Biochemist: The target is late endosomal/lysosomal adaptor and MAPK and MTOR activator 5, from Schistosomatidae, possibly one domain of it: METKLLGNLSRVSSNPKVTAVQCIDSDGLCIASHGTVNDQTAGVLSSIYKHAAGIEESSESPVLIIEFESKSSILCEVYGVLTVVHKNQ

The starting binder is a nanobody: QVQLQESGGGLVQPGGSLRLSCAASGFTLIDYIMYWVRQAPEKGLEWVSTITSSRGNLWYADSVKGRFTVSRDNAKNTLYLQMNSLKPEDAAQYYCAKLAPLRRYTYRLYRGQGTQVTVSS

Computed backbone of the complex, before any changes:
Amino acid sequence: METKLLGNLSRVSSNPKVTAVQCIDSDGLCIASHGTVNDQTAGVLSSIYKHAAGIEESSESPVLIIEFESKSSILCEVYGVLTVVHKNQ
Amino acid sequence: QVQLQESGGGLVQPGGSLRLSCAASGFTLIDYIMYWVRQAPEKGLEWVSTITSSRGNLWYADSVKGRFTVSRDNAKNTLYLQMNSLKPEDAAQYYCAKLAPLRRYTYRLYRGQGTQVTVSS
């Protein structure tokens, strides 16, 4: 499912290196995507993010940056949905 | 200089055990959320476990619960992963990772070079 929000996220990134965007629900299921994504990574990213979200500033959702294999993934949660932007470094 | 150095990997038979170590320098382990993750060619990246900055909370992936145990030695500034009852599907490059602040509300996952675990009969 592609939404106006996904288009807006691509615009706000303003980075031509973006290769994919995905939205992941609270169960770790990818519910929307744009670009090429690996379905297995949704659950992994959700698990890493969930445990980080308890960091000391508890009222604020963190932004996580994960770098692996010359790619970067930027994770943030908005309205209970984990949004992941994948990009080349 | 901040470093994570994984060690203790090797070749083991199914049902065997290994203990991985993650020696940290340049920071104090107890102050950070630490992860174990693994990467295998057939499965890609997989989350294994999390230990928080306090001693209160540990989490494990369902695939390793009851077989793997994370622990921390604060005096040696070292994180451990005890792996028992190893299966062929546990074969992977294992990384420890630190959740490091870049700025308020923004964090980067910093990992070491990894250590290889191979399980074969």

Where do they meet?

Structural biologist: The site combines a target helix, running roughly from Gln40 to Glu56, with the strand from Leu64 to Glu67 and its flanking loops. The nanobody's CDR1 and CDR2 face the helix, CDR3 pairs with the strand backbone, and framework residues cover target Phe68. Numbering is sequential along each chain, not by an antibody scheme. All the structures and outcomes here are computed predictions, and none is a measurement.

Biochemist: How does a nanobody mutant with p.Arg104Tyr and p.Tyr105Glu compare with the start?

Structural biologist: It ranks lower, so the start remains the parent sequence, the best so far on which each mutant is built. Position 104 in CDR3 has no stable contact with either side chain. Glu105 keeps the tyrosine's backbone hydrogen bond to target Val63, but puts a negative charge against target Glu60. Repulsion is a plausible cause, although the swaps are not separated.

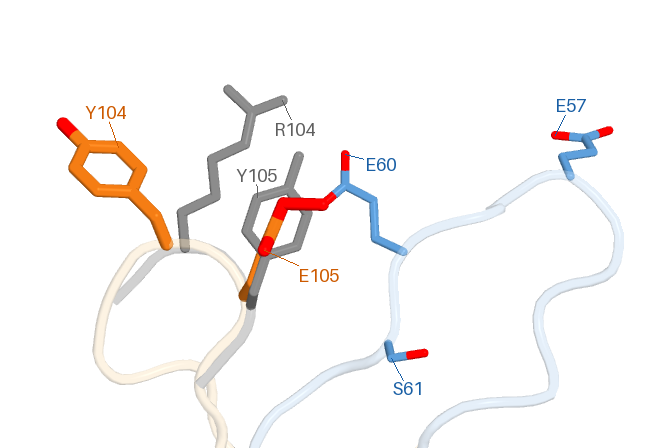
The p.Arg104Tyr and p.Tyr105Glu swaps, with old side chains in gray, new ones in orange, and target Glu57, Glu60 and Ser61 in blue. Throughout, dashed lines are the polar contacts of just the one model drawn; the description keeps to bonds found in a majority of the models.

Biochemist: What about p.Ile33Asp in CDR1?

Structural biologist: It is predicted to be very harmful. Binder Ile33 rests against target Ile55, and the mutant has no reliable docking. Aspartate probably pays heavily for shedding water beside a hydrophobic partner.

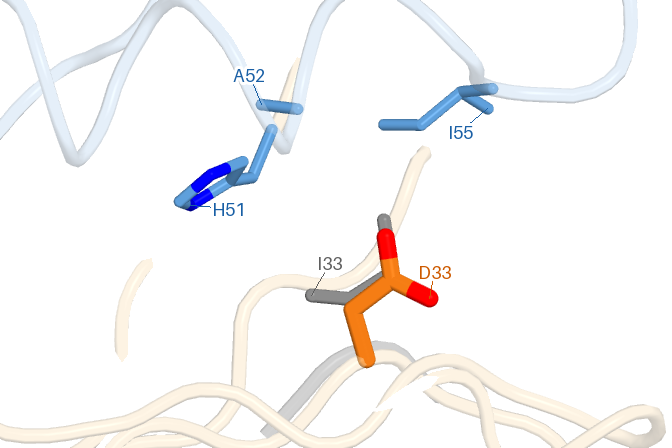
The p.Ile33Asp mutant laid onto the parent's pose, with target His51, Ala52 and Ile55.

Biochemist: And p.Tyr107Val in CDR3?

Structural biologist: That ranks far lower. Binder Tyr107 lies against target Ile55 and Pro62 while its backbone bonds to Val63 and Ile65. Valine suits strands, but presumably cannot fill the ring's space, and the complex becomes uncertain.

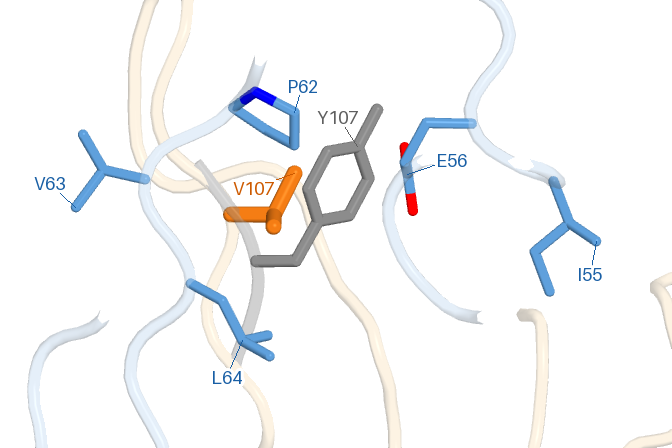
The p.Tyr107Val swap beside target Ile55, Pro62, Val63 and Leu64.

Biochemist: What happens with p.Thr50Leu plus p.Thr106Leu?

Structural biologist: The pair comes out far behind in the prediction. In the parent, Thr50 of CDR2 hydrogen-bonds to target His51, and Thr106 of CDR3 touches target Val63. Leucine removes a hydroxyl and adds bulk at each site. With no dependable pose for the mutant, either change could be responsible.

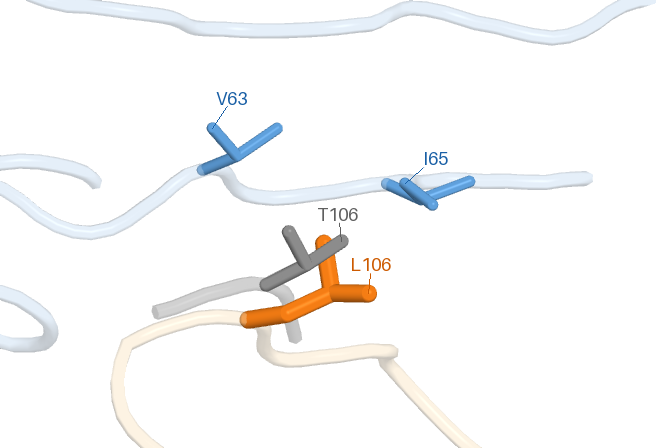
The p.Thr106Leu swap with target Val63 and Ile65.

Biochemist: How about p.Tyr107Thr with p.Arg108Tyr?

Structural biologist: This mutant is far inferior by the score. It gives up both the ring at binder position 107 and the charge that lets Arg108 form a salt bridge with target Glu67. No convincing arrangement emerges, and both losses may contribute.

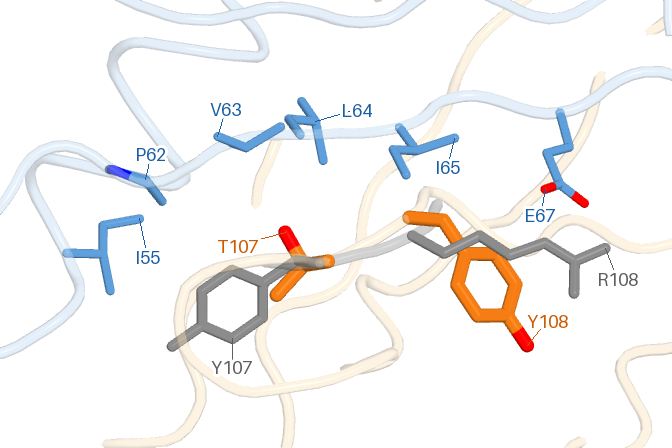
The p.Tyr107Thr and p.Arg108Tyr swaps near target Ile55, Pro62, Ile65 and Glu67.

Biochemist: What does p.Arg104His do?

Structural biologist: It is predicted to be harmless, ranking about level, and the parent sequence stays. Neither side chain holds on to the target, which may explain the tolerance. Binder Tyr105 gains a hydrogen bond to target Glu60 without evident benefit.

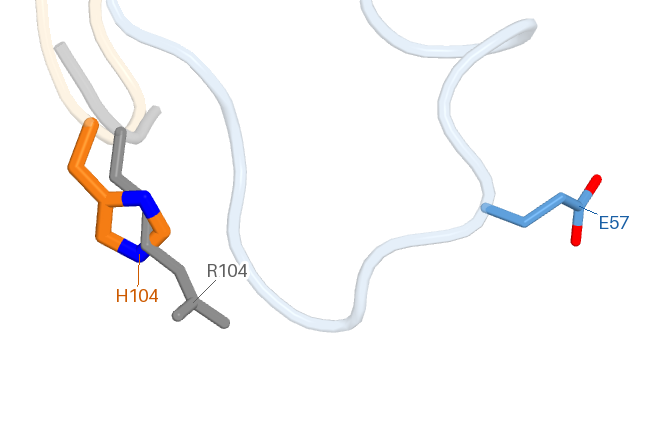
The p.Arg104His swap with target Glu57.

Biochemist: And p.Ile33Phe?

Structural biologist: It ranks much lower. Phenylalanine is hydrophobic, like the isoleucine that meets target Ile55, yet the nanobody can no longer be placed with confidence. Taken with the aspartate result, this suggests that shape matters here as well as hydrophobicity.

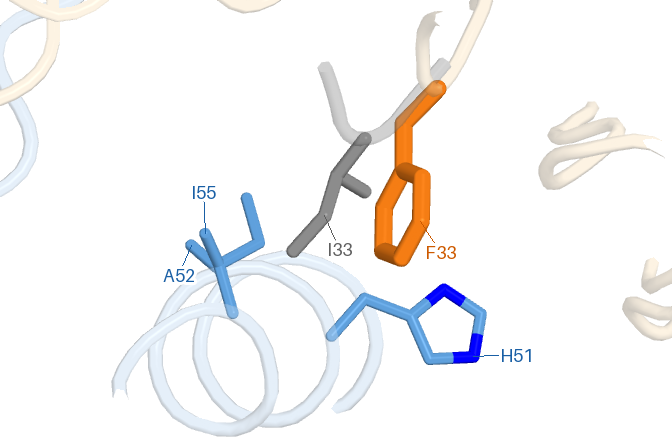
The p.Ile33Phe swap beside target His51, Ala52 and Ile55.

Biochemist: Where does p.Tyr105Ile with p.Leu109Asp land?

Structural biologist: Far behind in the prediction, with no trustworthy pose. Binder Tyr105 normally leans on target Glu60, while Leu109 touches target Ile66 and pairs with the Ile65 backbone. A carboxylate beside that hydrophobic strand looks costly, though losing the tyrosine may also matter.

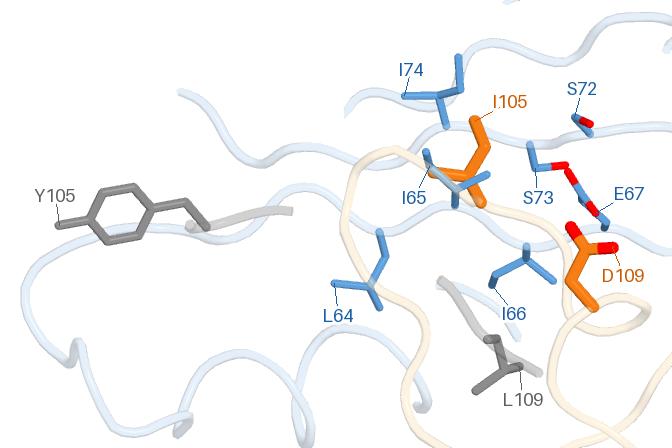
The p.Tyr105Ile and p.Leu109Asp mutant laid onto the parent's pose, with target Leu64, Ile65, Ile66 and Glu67.

Biochemist: What of p.Tyr35Trp together with p.Trp59His?

Structural biologist: The combination is inferior by the score. Tyr35 in CDR1 hydrogen-bonds to the target backbone at Ile48 and Ala52; tryptophan touches those residues and His51 but lacks the bonds. In CDR2, His59 loses the contact Trp59 makes with target His51. Binder Trp47, Thr50 and Leu99 also lose helix contacts, so the fit seems broadly loosened, with neither swap isolated.

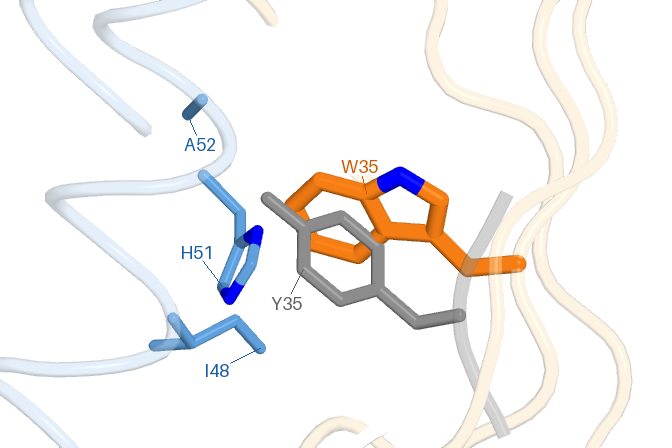
The p.Tyr35Trp swap with target Ile48, His51 and Ala52.

Biochemist: And p.Tyr35Phe alone?

Structural biologist: It is predicted to be very harmful. Only the hydroxyl is removed, yet the docking becomes unreliable. That points to its hydrogen bonds with the target helix backbone as an important anchor.

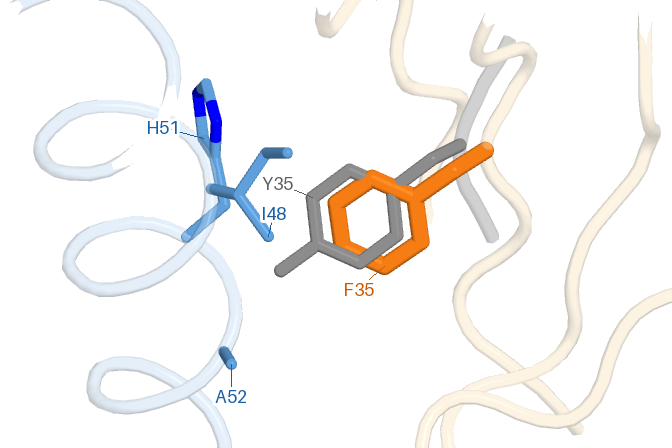
The p.Tyr35Phe swap beside target Ile48, His51 and Ala52.

Biochemist: How does p.Tyr35Glu fare?

Structural biologist: It ranks far lower, and its placement is uncertain. Glutamate is polar, but when charged it cannot donate a hydrogen bond to a backbone carbonyl, and it has no ring to lay on target Ile48. The site appears to need tyrosine's combination of reach, ring and donor.

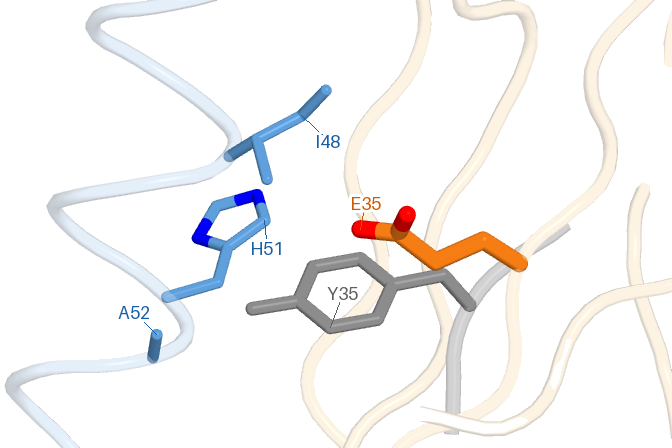
The p.Tyr35Glu swap near target Ile48, His51 and Ala52.

Biochemist: What about p.Tyr107Leu?

Structural biologist: That mutant is greatly inferior by the score. Leucine is larger than valine but likewise yields no credible complex. Hydrophobicity alone apparently cannot replace the long, flat tyrosine against target Ile55 and Pro62.

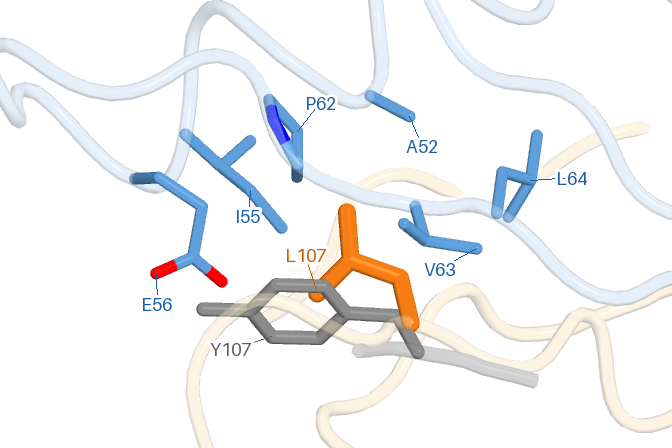
The p.Tyr107Leu swap with target Ala52, Ile55, Glu56 and Pro62.

Biochemist: What happens with p.Ser53Ala plus p.Pro101Arg?

Structural biologist: This mutant ranks higher and becomes the parent sequence. Neither position 53 in CDR2 nor 101 in CDR3 makes a lasting target contact, before or after. Elsewhere, binder Tyr105 gains a hydrogen bond to target Ser58, and binder Thr106 leaves target Val63. Removing proline might free the loop, but the contacts do not explain the gain or assign it to either swap.

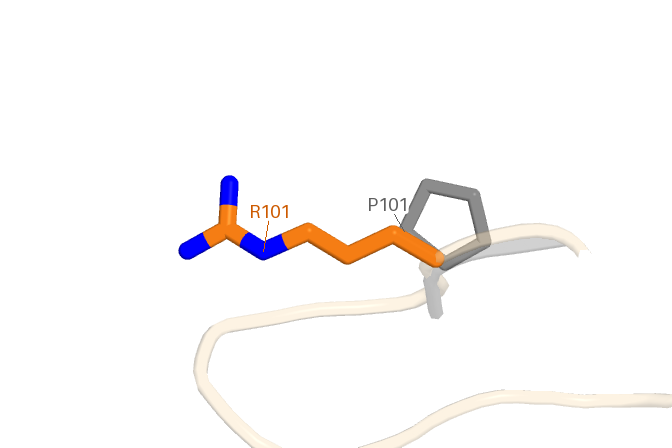
The p.Pro101Arg swap, with no target residue close enough to be drawn.

Biochemist: And p.Leu109Phe on that parent?

Structural biologist: It is predicted to be helpful and is carried forward too. Leucine touches target Ile66, whereas phenylalanine reaches target Ile48 and Phe68, plausibly bridging the helix and the end of the strand better. The pose shifts, and this residue's backbone partner moves from target Ile65 to Glu67.

Binder Tyr35 gains hydrogen bonds to target Ser47, and binder Ile33 meets target His51. In the framework, Leu45 lets go of target Phe68, and Trp47 of target Ile48 and His51. The benefit may therefore belong to the whole rearrangement.

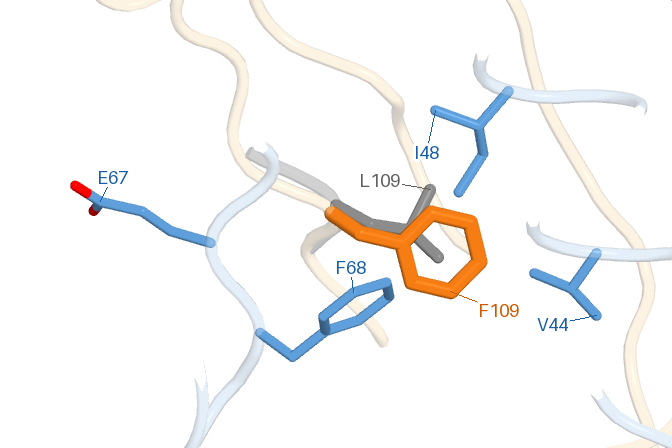
The p.Leu109Phe swap, with the old binder laid onto the new pose beside target Val44, Ile48, Glu67 and Phe68.

Biochemist: How about p.Leu99Met with p.Tyr107Leu?

Structural biologist: It comes out far behind the new parent sequence in the prediction. In the shifted pose, binder Leu99 touches target Ile48. Binder Tyr107 nestles among target Ala52, Ile55, Glu56 and Ile66, hydrogen-bonding to Glu56 and the Ala52 backbone. The mutant has no reliable pose. Leucine's earlier result makes position 107 the likelier cause, without clearing methionine.

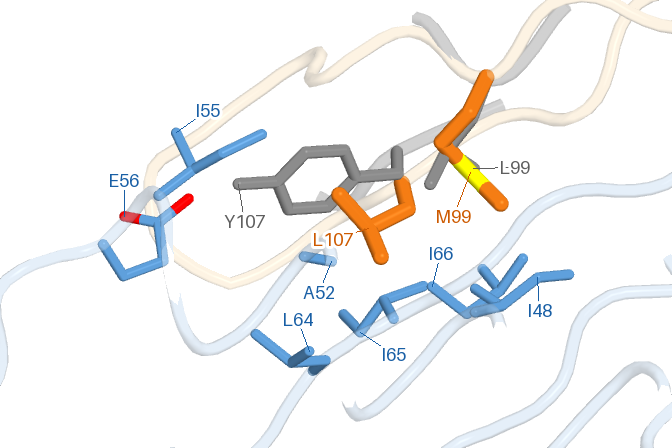
The p.Leu99Met and p.Tyr107Leu mutant laid onto the parent's pose, with target Ile48, Ala52, Ile55, Glu56 and Ile66.

Biochemist: What does p.Arg108Asp do?

Structural biologist: It is predicted to be very harmful. Binder Arg108 now lies against target Glu67, with Glu69 nearby. Aspartate would bring a negative charge to that acidic stretch, and repulsion may be why no convincing complex forms.

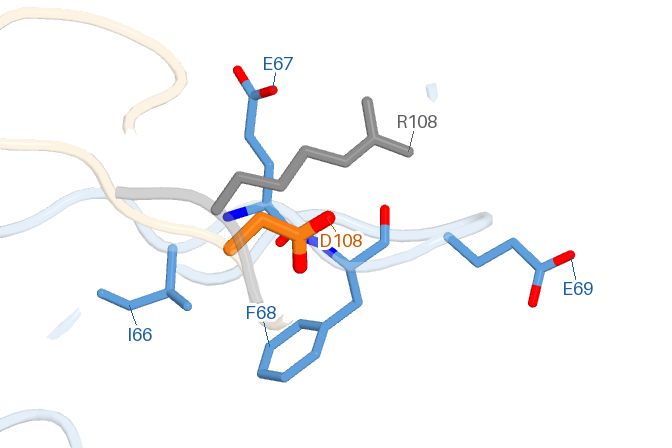
The p.Arg108Asp mutant laid onto the parent's pose, with target Ile66, Glu67, Phe68 and Glu69.

Biochemist: And p.Leu29Ile with p.Arg104Glu?

Structural biologist: The pair ranks far lower. Position 29 in CDR1 has no persistent target contact either way. Binder Arg104 only grazes target Glu56, glutamate loses that touch, and binder Trp47 leaves target Gly43. These small changes hardly explain so large a drop. Longer-range repulsion is possible, as is an effect of Ile29 on loop shape.

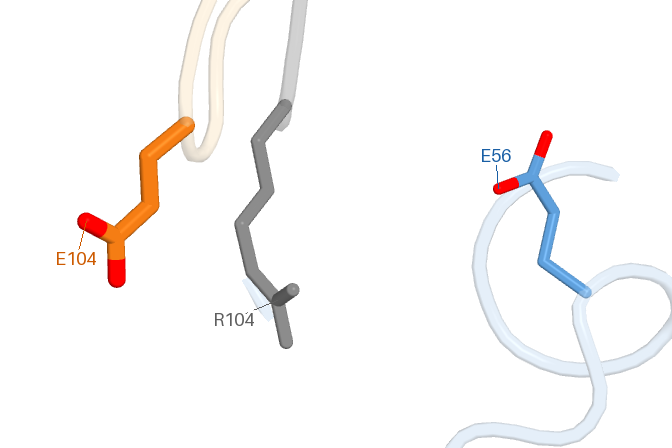
The p.Arg104Glu swap with target Glu56.

Biochemist: Which design stands highest overall?

Structural biologist: The one carrying p.Ser53Ala, p.Pro101Arg and p.Leu109Phe. It ranks far higher than the start, and its predicted interface is confident.

Its sequence is: QVQLQESGGGLVQPGGSLRLSCAASGFTLIDYIMYWVRQAPEKGLEWVSTITASRGNLWYADSVKGRFTVSRDNAKNTLYLQMNSLKPEDAAQYYCAKLARLRRYTYRFYRGQGTQVTVSS

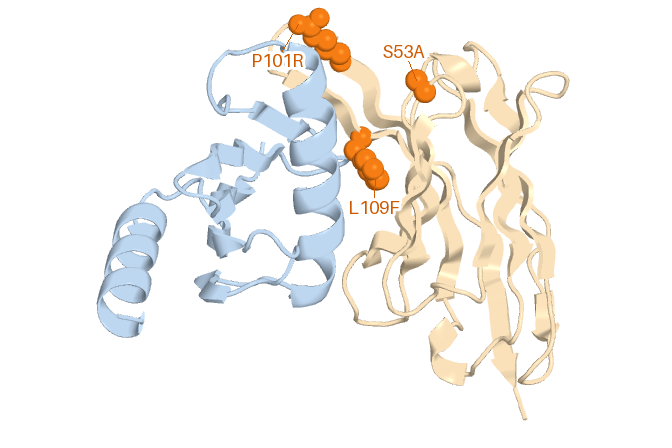
The whole final complex, with the target pale blue, the binder pale orange, and side chains that differ from the start as orange spheres.

Biochemist: So what does this target want from a binder?

Structural biologist: The predictions favor a CDR3 that pairs with the target backbone at Ile65 and Glu67 and presents aromatic side chains. Binder Tyr107 combines packing with hydrogen bonds to the helix, and Phe109 outranks leucine, spanning target Ile48 and Phe68. Binder Tyr105 adds packing on target Glu56, Pro62 and Leu64, though it is never changed alone.

Along the helix, they favor binder Tyr35, bonding to target Ser47 and the Ile48 backbone, and a compact hydrophobic Ile33. Binder Trp47, Thr50, Trp59 and Leu99 complete that face, with their individual importance unresolved. Positive charge appears to suit the acidic rim, where binder Arg101 and Arg111 form salt bridges with target Glu56 and Glu69, respectively, and binder Arg108 meets target Glu67.

The predictions argue against adding acidic residues to CDR3, most directly at 108, against aspartate or phenylalanine at 33, against losing the hydroxyl at 35, and against smaller nonaromatic side chains at 107.